The target is a DUF6221 family protein from Streptomyces: MDDLVEFLRARLDEDERIAREAAPGPWEQDPERFDFLVSAEHGYVVDCSGARAAAENAAHVAAHDPARVLRDSEAKRELLSRYEAMEVDVLVMTGADAILAEYQRVILPNLALPYVDHPGYREEWRP

The starting binder is a 66-residue minibinder: SNENTKNGAEVTEEELAQYDVIEESQPLYRLGEDGKLYPSQIYIVKDEDGKERLVYQLLDPDALNQ

Computed backbone of the complex, before any changes:
Amino acid sequence: MDDLVEFLRARLDEDERIAREAAPGPWEQDPERFDFLVSAEHGYVVDCSGARAAAENAAHVAAHDPARVLRDSEAKRELLSRYEAMEVDVLVMTGADAILAEYQRVILPNLALPYVDHPGYREEWRP
Amino acid sequence: SNENTKNGAEVTEEELAQYDVIEESQPLYRLGEDGKLYPSQIYIVKDEDGKERLVYQLLDPDALNQ
Repeated sequence: MDDLVEFLRARLDEDERIAREAAPGPWEQDPERFDFLVSAEHGYVVDCSGARAAAENAAHVAAHDPARVLRDSEAKRELLSRYEAMEVDVLVMTGADAILAEYQRVILPNLALPYVDHPGYREEWRP
Repeated sequence: SNENTKNGAEVTEEELAQYDVIEESQPLYRLGEDGKLYPSQIYIVKDEDGKERLVYQLLDPDALNQ
């Protein structure tokens, strides 16, 4: 479990670093003008017009802007924080061991699943 | 896919001079048919009917690293 928690923190740290270095959101598609362009406040992010699914690609890119990534990361860190708090409280709380086991068996492994292609991912974490 | 306003045509400097250019971008990446990102510059132009079109020029591979 300590290795899985450390892995998750490292992945969230890297995702947040990348998001903070990108053009800040919101990123927007403009369906009334050019639905294949993605814009930010200070310019264009990407021109998707060269691909067959141009508007769909632009929509996907705009939906996953840095602000959304940072909110997703914050939510996952909160779940990690609650797991770590439960590890501390297991000796004093009735039922805490069952909740801790659910985190270890289900929640943390599923939080790690998006990173299955990362070299540090271990297959024994797969839910 | 929604392509009702898509134009995405590559243009030369000579062709670009014939358009009524209403907007020029900063350099940005363009997603190609091969799924790769290419440094480019886009222009929004008006044709004789007053319709807006997007045209582009590819830039030097190092243009966005400057």

The site centres on a target strand running from Gly43 to Asp47, whose backbone pairs with the binder's second strand. Around it lie a hydrophobic patch (Phe34, Phe36 and Leu37), the charged Arg33 and a loop from Cys48 to Arg52. Every structure and binding effect here comes from computation, not measurement. Each mutant is built from, and compared with, the working design, meaning the best so far.

What happens with histidine in place of Glu3, alanine in place of Glu23 and leucine in place of Glu52?

Prediction: The mutant ranks far lower, with no reliable pose. The binder's Glu23 and Glu52 both formed salt bridges with target Arg33, and Glu23 also hydrogen-bonded to target Tyr44. Stripping those charges probably costs more than changing Glu3, which had no stable contact.

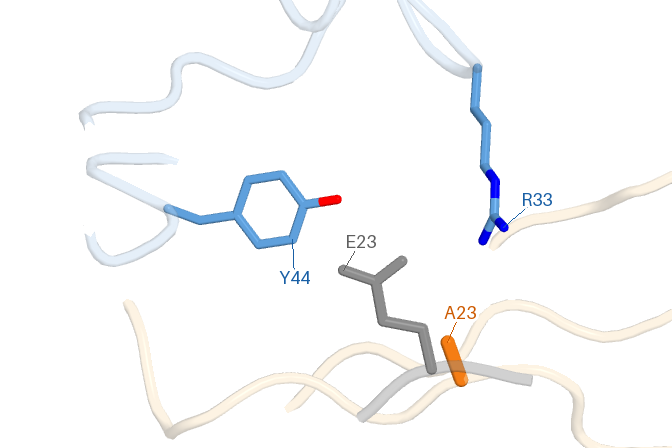
Alanine in place of Glu23 by target Arg33 and Tyr44, with the old side chain gray, the new one orange and target residues blue. The close-ups each come from a single predicted structure, whose polar contacts are dashed; the description keeps to bonds found in a majority of the models.

How about isoleucine in place of Thr5, leucine in place of Arg30 and isoleucine in place of Leu54?

Prediction: It ranks much lower and has no dependable placement. Binder Arg30 made a salt bridge with target Asp47 and a hydrogen bond to Ser49, neither possible for a leucine side chain. Binder Leu54 rested on the hydrophobic patch, so its altered shape may also matter.

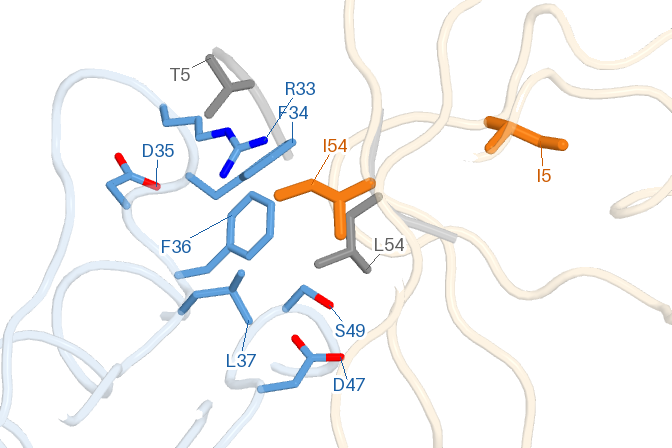
Isoleucines at 5 and 54, overlaid on the earlier pose near target Phe34, Phe36 and Leu37.

Does aspartate in place of Glu3 matter?

Prediction: The ranking is essentially unchanged. Neither acid keeps a contact with the target from this binder loop.

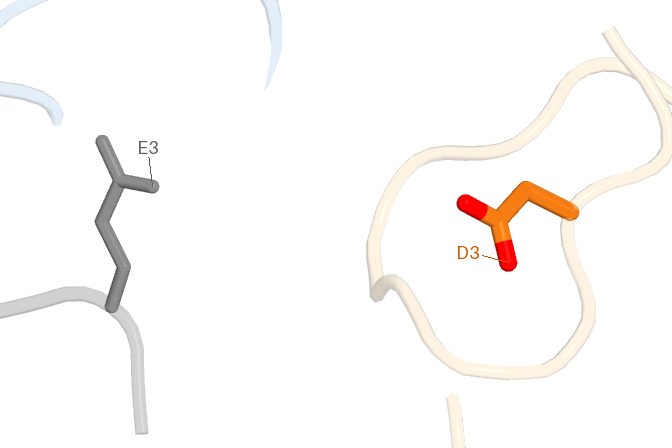
Aspartate in place of Glu3, with no target residue close enough to draw.

What about valine in place of Lys6, tyrosine in place of Arg30 and methionine in place of Leu54?

Prediction: This mutant ranks lower. The binder's Met54 covers the same patch as leucine did, and Val6 grazes target Phe36. Tyr30 leans on target Gly50 but gives up arginine's bonds to Asp47 and Ser49, the likeliest cause of the drop.

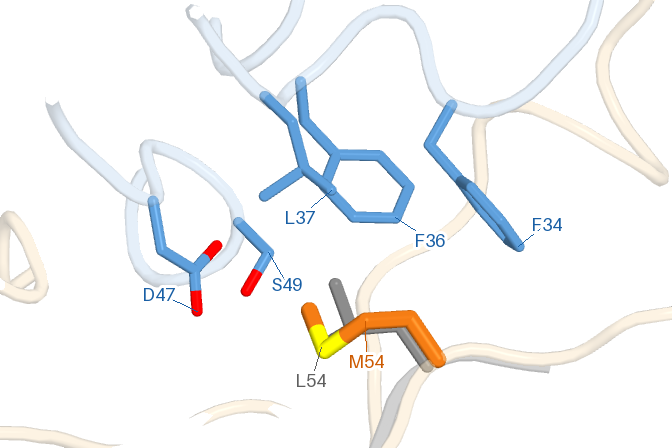
Methionine in place of Leu54, with target Phe34, Phe36 and Leu37.

And alanine in place of Lys6?

Prediction: It ranks about level. Binder Lys6 had no lasting target contact, and alanine adds none.

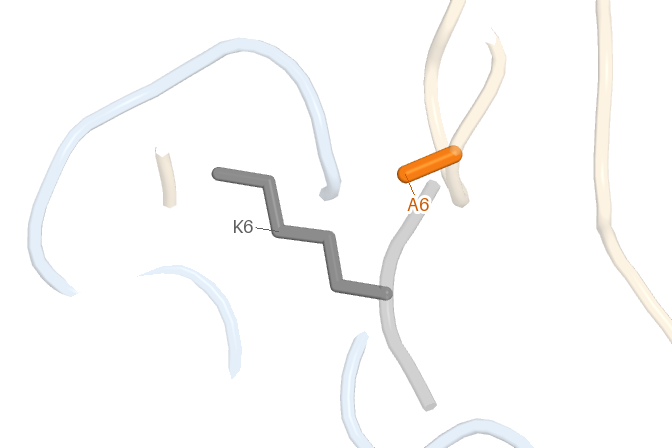
Alanine in place of Lys6, with no target residue within drawing range.

What does valine in place of Lys6 do alone?

Prediction: Again the rank holds, and valine makes no stable contact. The earlier drop with Val6 therefore probably came from binder position 30, position 54 or both. The starting sequence remains the working design.

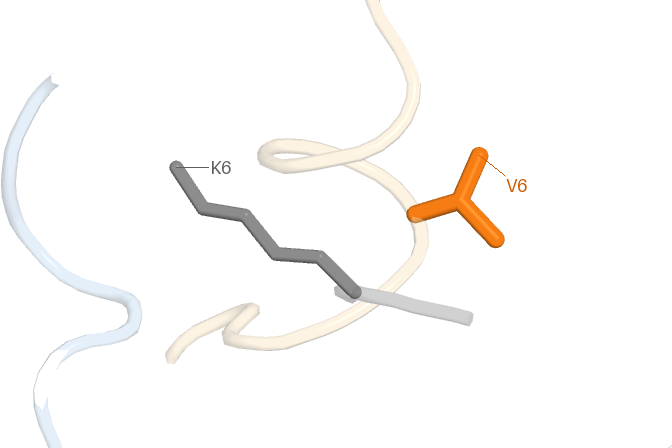
Valine in place of Lys6, with no target residue near enough to show.

What comes of glutamate in place of Ser1, tyrosine in place of Leu28 and glutamine in place of the binder's Leu37?

Prediction: The mutant ranks far lower, without a trustworthy pose. Binder Leu28 nestled against target Tyr44 and Val46, where a larger, polar-tipped ring may fit poorly. Binder Leu37 only brushed Val46, though it could matter to the binder's own fold.

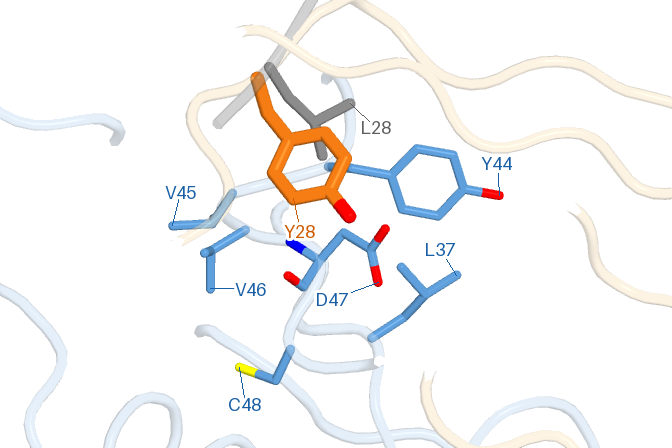
Tyrosine in place of Leu28, overlaid on the earlier pose beside target Tyr44 and Val46.

How do alanine in place of Gly8, alanine in place of Gln26 and asparagine in place of Leu31 fare?

Prediction: Together they rank much lower, and the pose becomes uncertain. Binder Leu31 lay against target Cys48, Ala51 and Asn57, a snug setting that polar asparagine may fill badly. Alanine also lacks the amide that binder Gln26 used to bond with the backbone of target Tyr44.

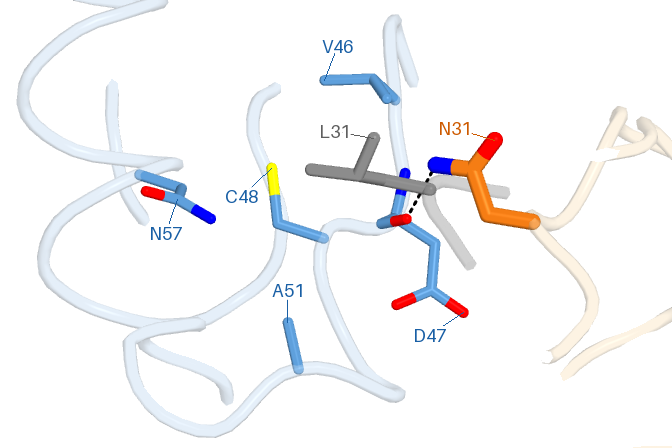
Asparagine in place of Leu31, with target Cys48, Ala51 and Asn57.

What about phenylalanine in place of Ile42, on the binder's third strand?

Prediction: The mutant ranks higher and becomes the working design. Phenylalanine meets the same target residues as isoleucine: Leu37, Tyr44 and Asp47. Its broad ring presumably fills that space more fully, even though binder Leu54 loses touch with target Phe34.

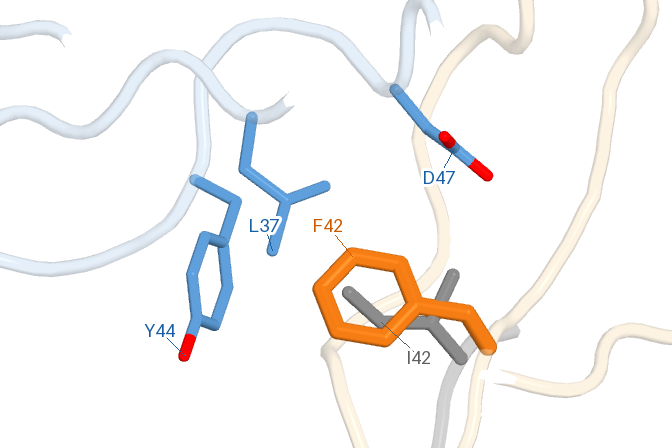
Phenylalanine in place of Ile42, with target Leu37, Tyr44 and Asp47.

And tyrosine in place of Phe42?

Prediction: It ranks far lower, with no convincing pose. The only addition is a hydroxyl group. A space that accepts isoleucine and phenylalanine may have no room, or no hydrogen-bonding partner, for that polar tip. Phe42 stays.

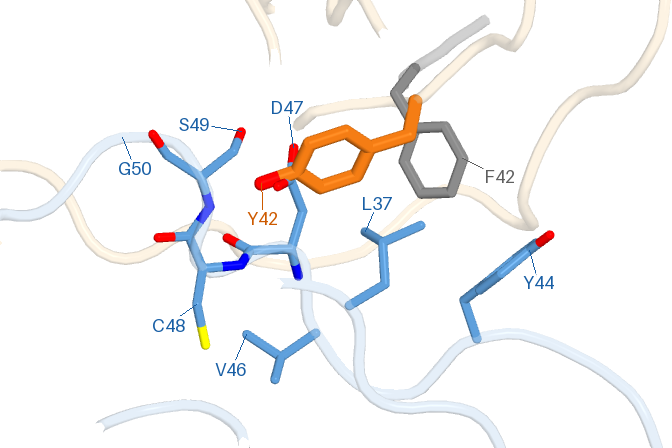
Tyrosine in place of Phe42, overlaid on the earlier pose near target Leu37, Tyr44 and Asp47.

What happens with serine in place of Gly8, glutamate in place of Gly32 and tryptophan in place of Glu33?

Prediction: This one ranks higher, and all three edits enter the working design. Binder Trp33 keeps the backbone hydrogen bond to target Gly50 and lays its ring against Ala51 and Arg52. Ser8 hydrogen-bonds to target Ser49, which glycine only skimmed, while Glu32 stays marginal.

Elsewhere, binder Asn7 settles against Ser49 and Leu31 gains a backbone bond to Ala51, though Leu54 leaves Phe36. A firmer hold on the target loop plausibly explains the gain, but no edit can be credited alone.

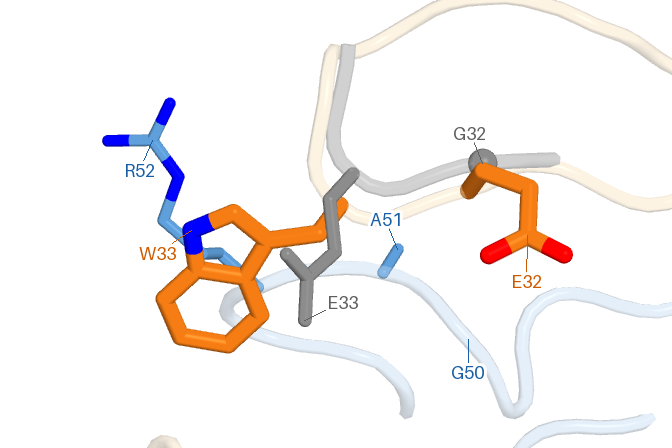
Tryptophan in place of Glu33 and glutamate in place of Gly32, with target Gly50, Ala51 and Arg52.

How about threonine in place of Asn7, glutamate in place of Tyr29 and valine in place of Leu54?

Prediction: The mutant ranks far lower and cannot be placed reliably. Binder Asn7 touched target Phe36 and Ser49, and Leu54 touched Leu37; shorter side chains may not reach. Glu29 also puts a negative charge where the binder's backbone pairs with target Asp47.

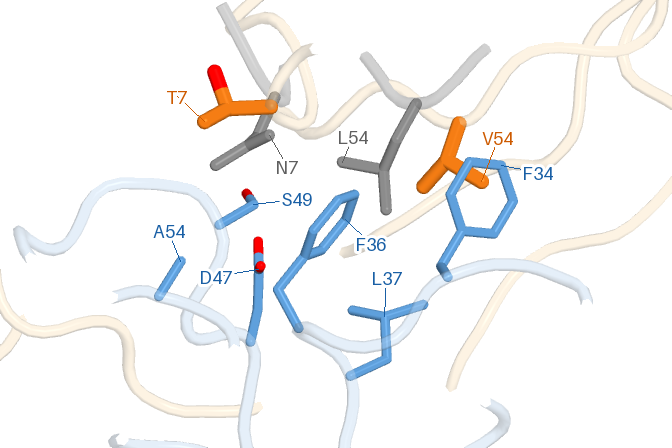
Valine in place of Leu54 and threonine in place of Asn7, overlaid on the earlier pose near target Phe36, Leu37 and Ser49.

What of phenylalanine in place of Ser1, lysine in place of Tyr29 and threonine in place of Arg30?

Prediction: Much lower is where it ranks, again without a settled pose. Threonine cannot reproduce binder Arg30's salt bridge to target Asp47. Binder Tyr29 bonded through its backbone, so contacts alone say little about lysine there.

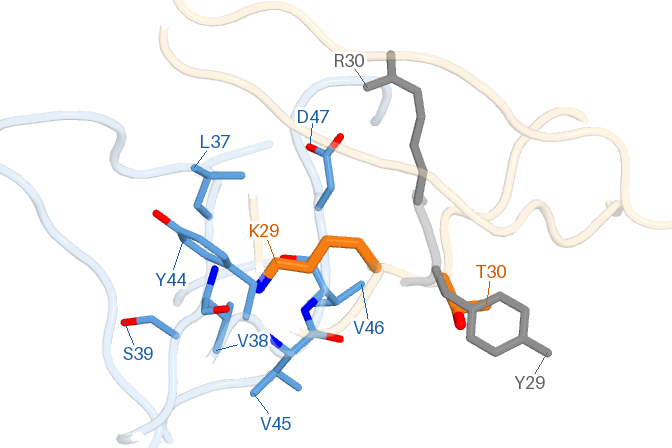
Threonine in place of Arg30 and lysine in place of Tyr29, overlaid on the earlier pose along target Tyr44 to Asp47.

What about phenylalanine in place of Tyr29, histidine in place of Arg30 and aspartate in place of Glu52?

Prediction: These edits rank far lower, leaving the pose in doubt. Histidine is shorter than arginine and mostly neutral, a weak partner for target Asp47. Aspartate keeps the charge at binder position 52 but may fall short of target Arg33.

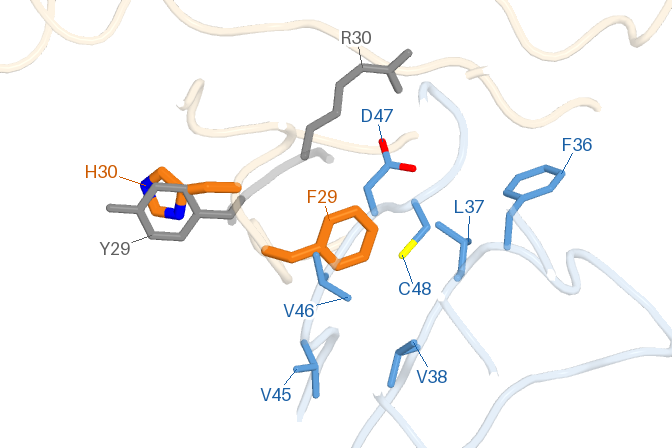
Phenylalanine in place of Tyr29 and histidine in place of Arg30, overlaid on the earlier pose near target Val46 and Asp47.

How do asparagine in place of Glu23, phenylalanine in place of Tyr29 and tyrosine in place of Trp33 fare?

Prediction: The mutant ranks much lower, with no dependable pose. Neutral asparagine cannot form binder Glu23's salt bridge to target Arg33, and tyrosine offers target Ala51 and Arg52 a smaller ring. Either could contribute, and Phe29's role is unresolved.

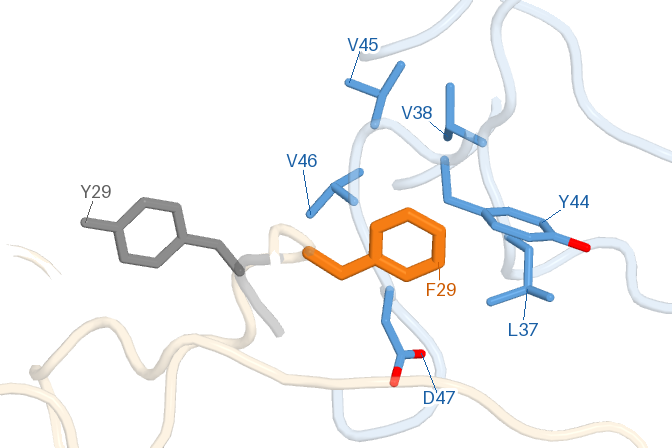
Phenylalanine in place of Tyr29, overlaid on the earlier pose beside target Val45, Val46 and Asp47.

What follows from tyrosine in place of Arg30, glutamate in place of Trp33 and tyrosine in place of Arg53?

Prediction: It ranks far lower, and no clear pose emerges. Tyr30 appeared earlier in a milder drop, and Glu33 was in the starting binder. Losing the salt bridge to target Asp47 and the tryptophan ring together may be too much. Binder Arg53 only grazed target Phe34.

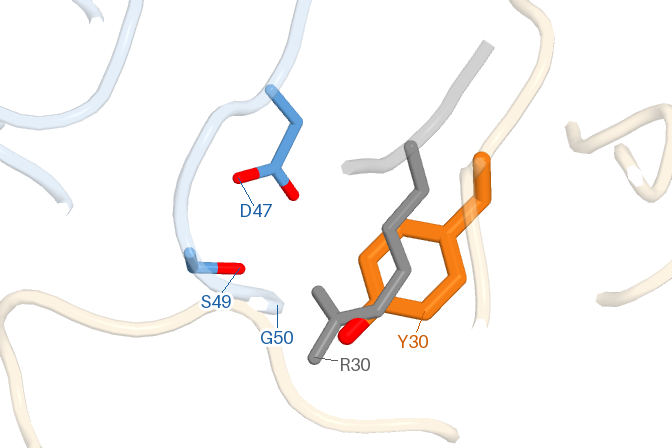
Tyrosine in place of Arg30, with target Asp47, Ser49 and Gly50.

And arginine in place of Glu23?

Prediction: This single edit ranks far lower, with no reliable pose. It puts a positive charge opposite target Arg33, likely turning attraction into repulsion, and removes the acid that hydrogen-bonded to target Tyr44.

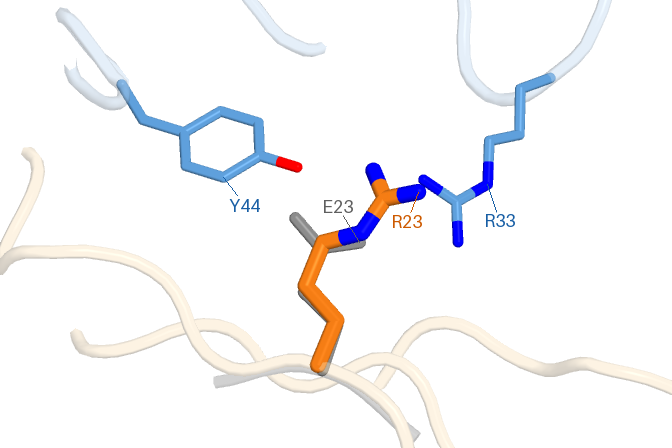
Arginine in place of Glu23, overlaid on the earlier pose facing target Arg33 and Tyr44.

The best design carries Ser8, Glu32, Trp33 and Phe42, ranks far higher than the start and has a confidently predicted interface: SNENTKNSAEVTEEELAQYDVIEESQPLYRLEWDGKLYPSQFYIVKDEDGKERLVYQLLDPDALNQ

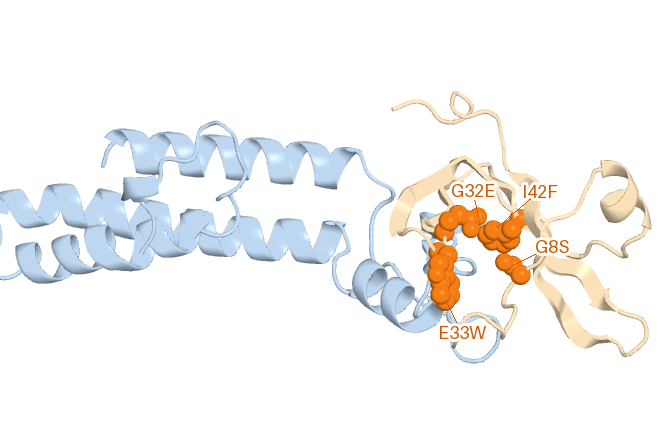
The final complex, with the target pale blue, the binder pale orange and side chains that differ from the start as orange spheres.

The predictions favor a binder that pairs its backbone with target Asp47, Gly50 and Ala51 through positions 29, 31 and 33, then matches the surrounding charges. That means glutamates at 23 and 52 facing target Arg33, and arginine at 30 for Asp47 and Ser49.

For packing, they favor phenylalanine at binder position 42, with leucines at 28, 31 and 54 and isoleucine at 44. Tryptophan at 33 and serine at 8 suit the target loop, though their support comes from a combined mutant. Binder positions 3 and 6 tolerated the single edits tried.

The clearest things to avoid are tyrosine at 42 and arginine at 23, each enough alone to undo the modelled pose. Replacing Arg30 also looks risky: every such mutant ranks lower, although each carried other edits too.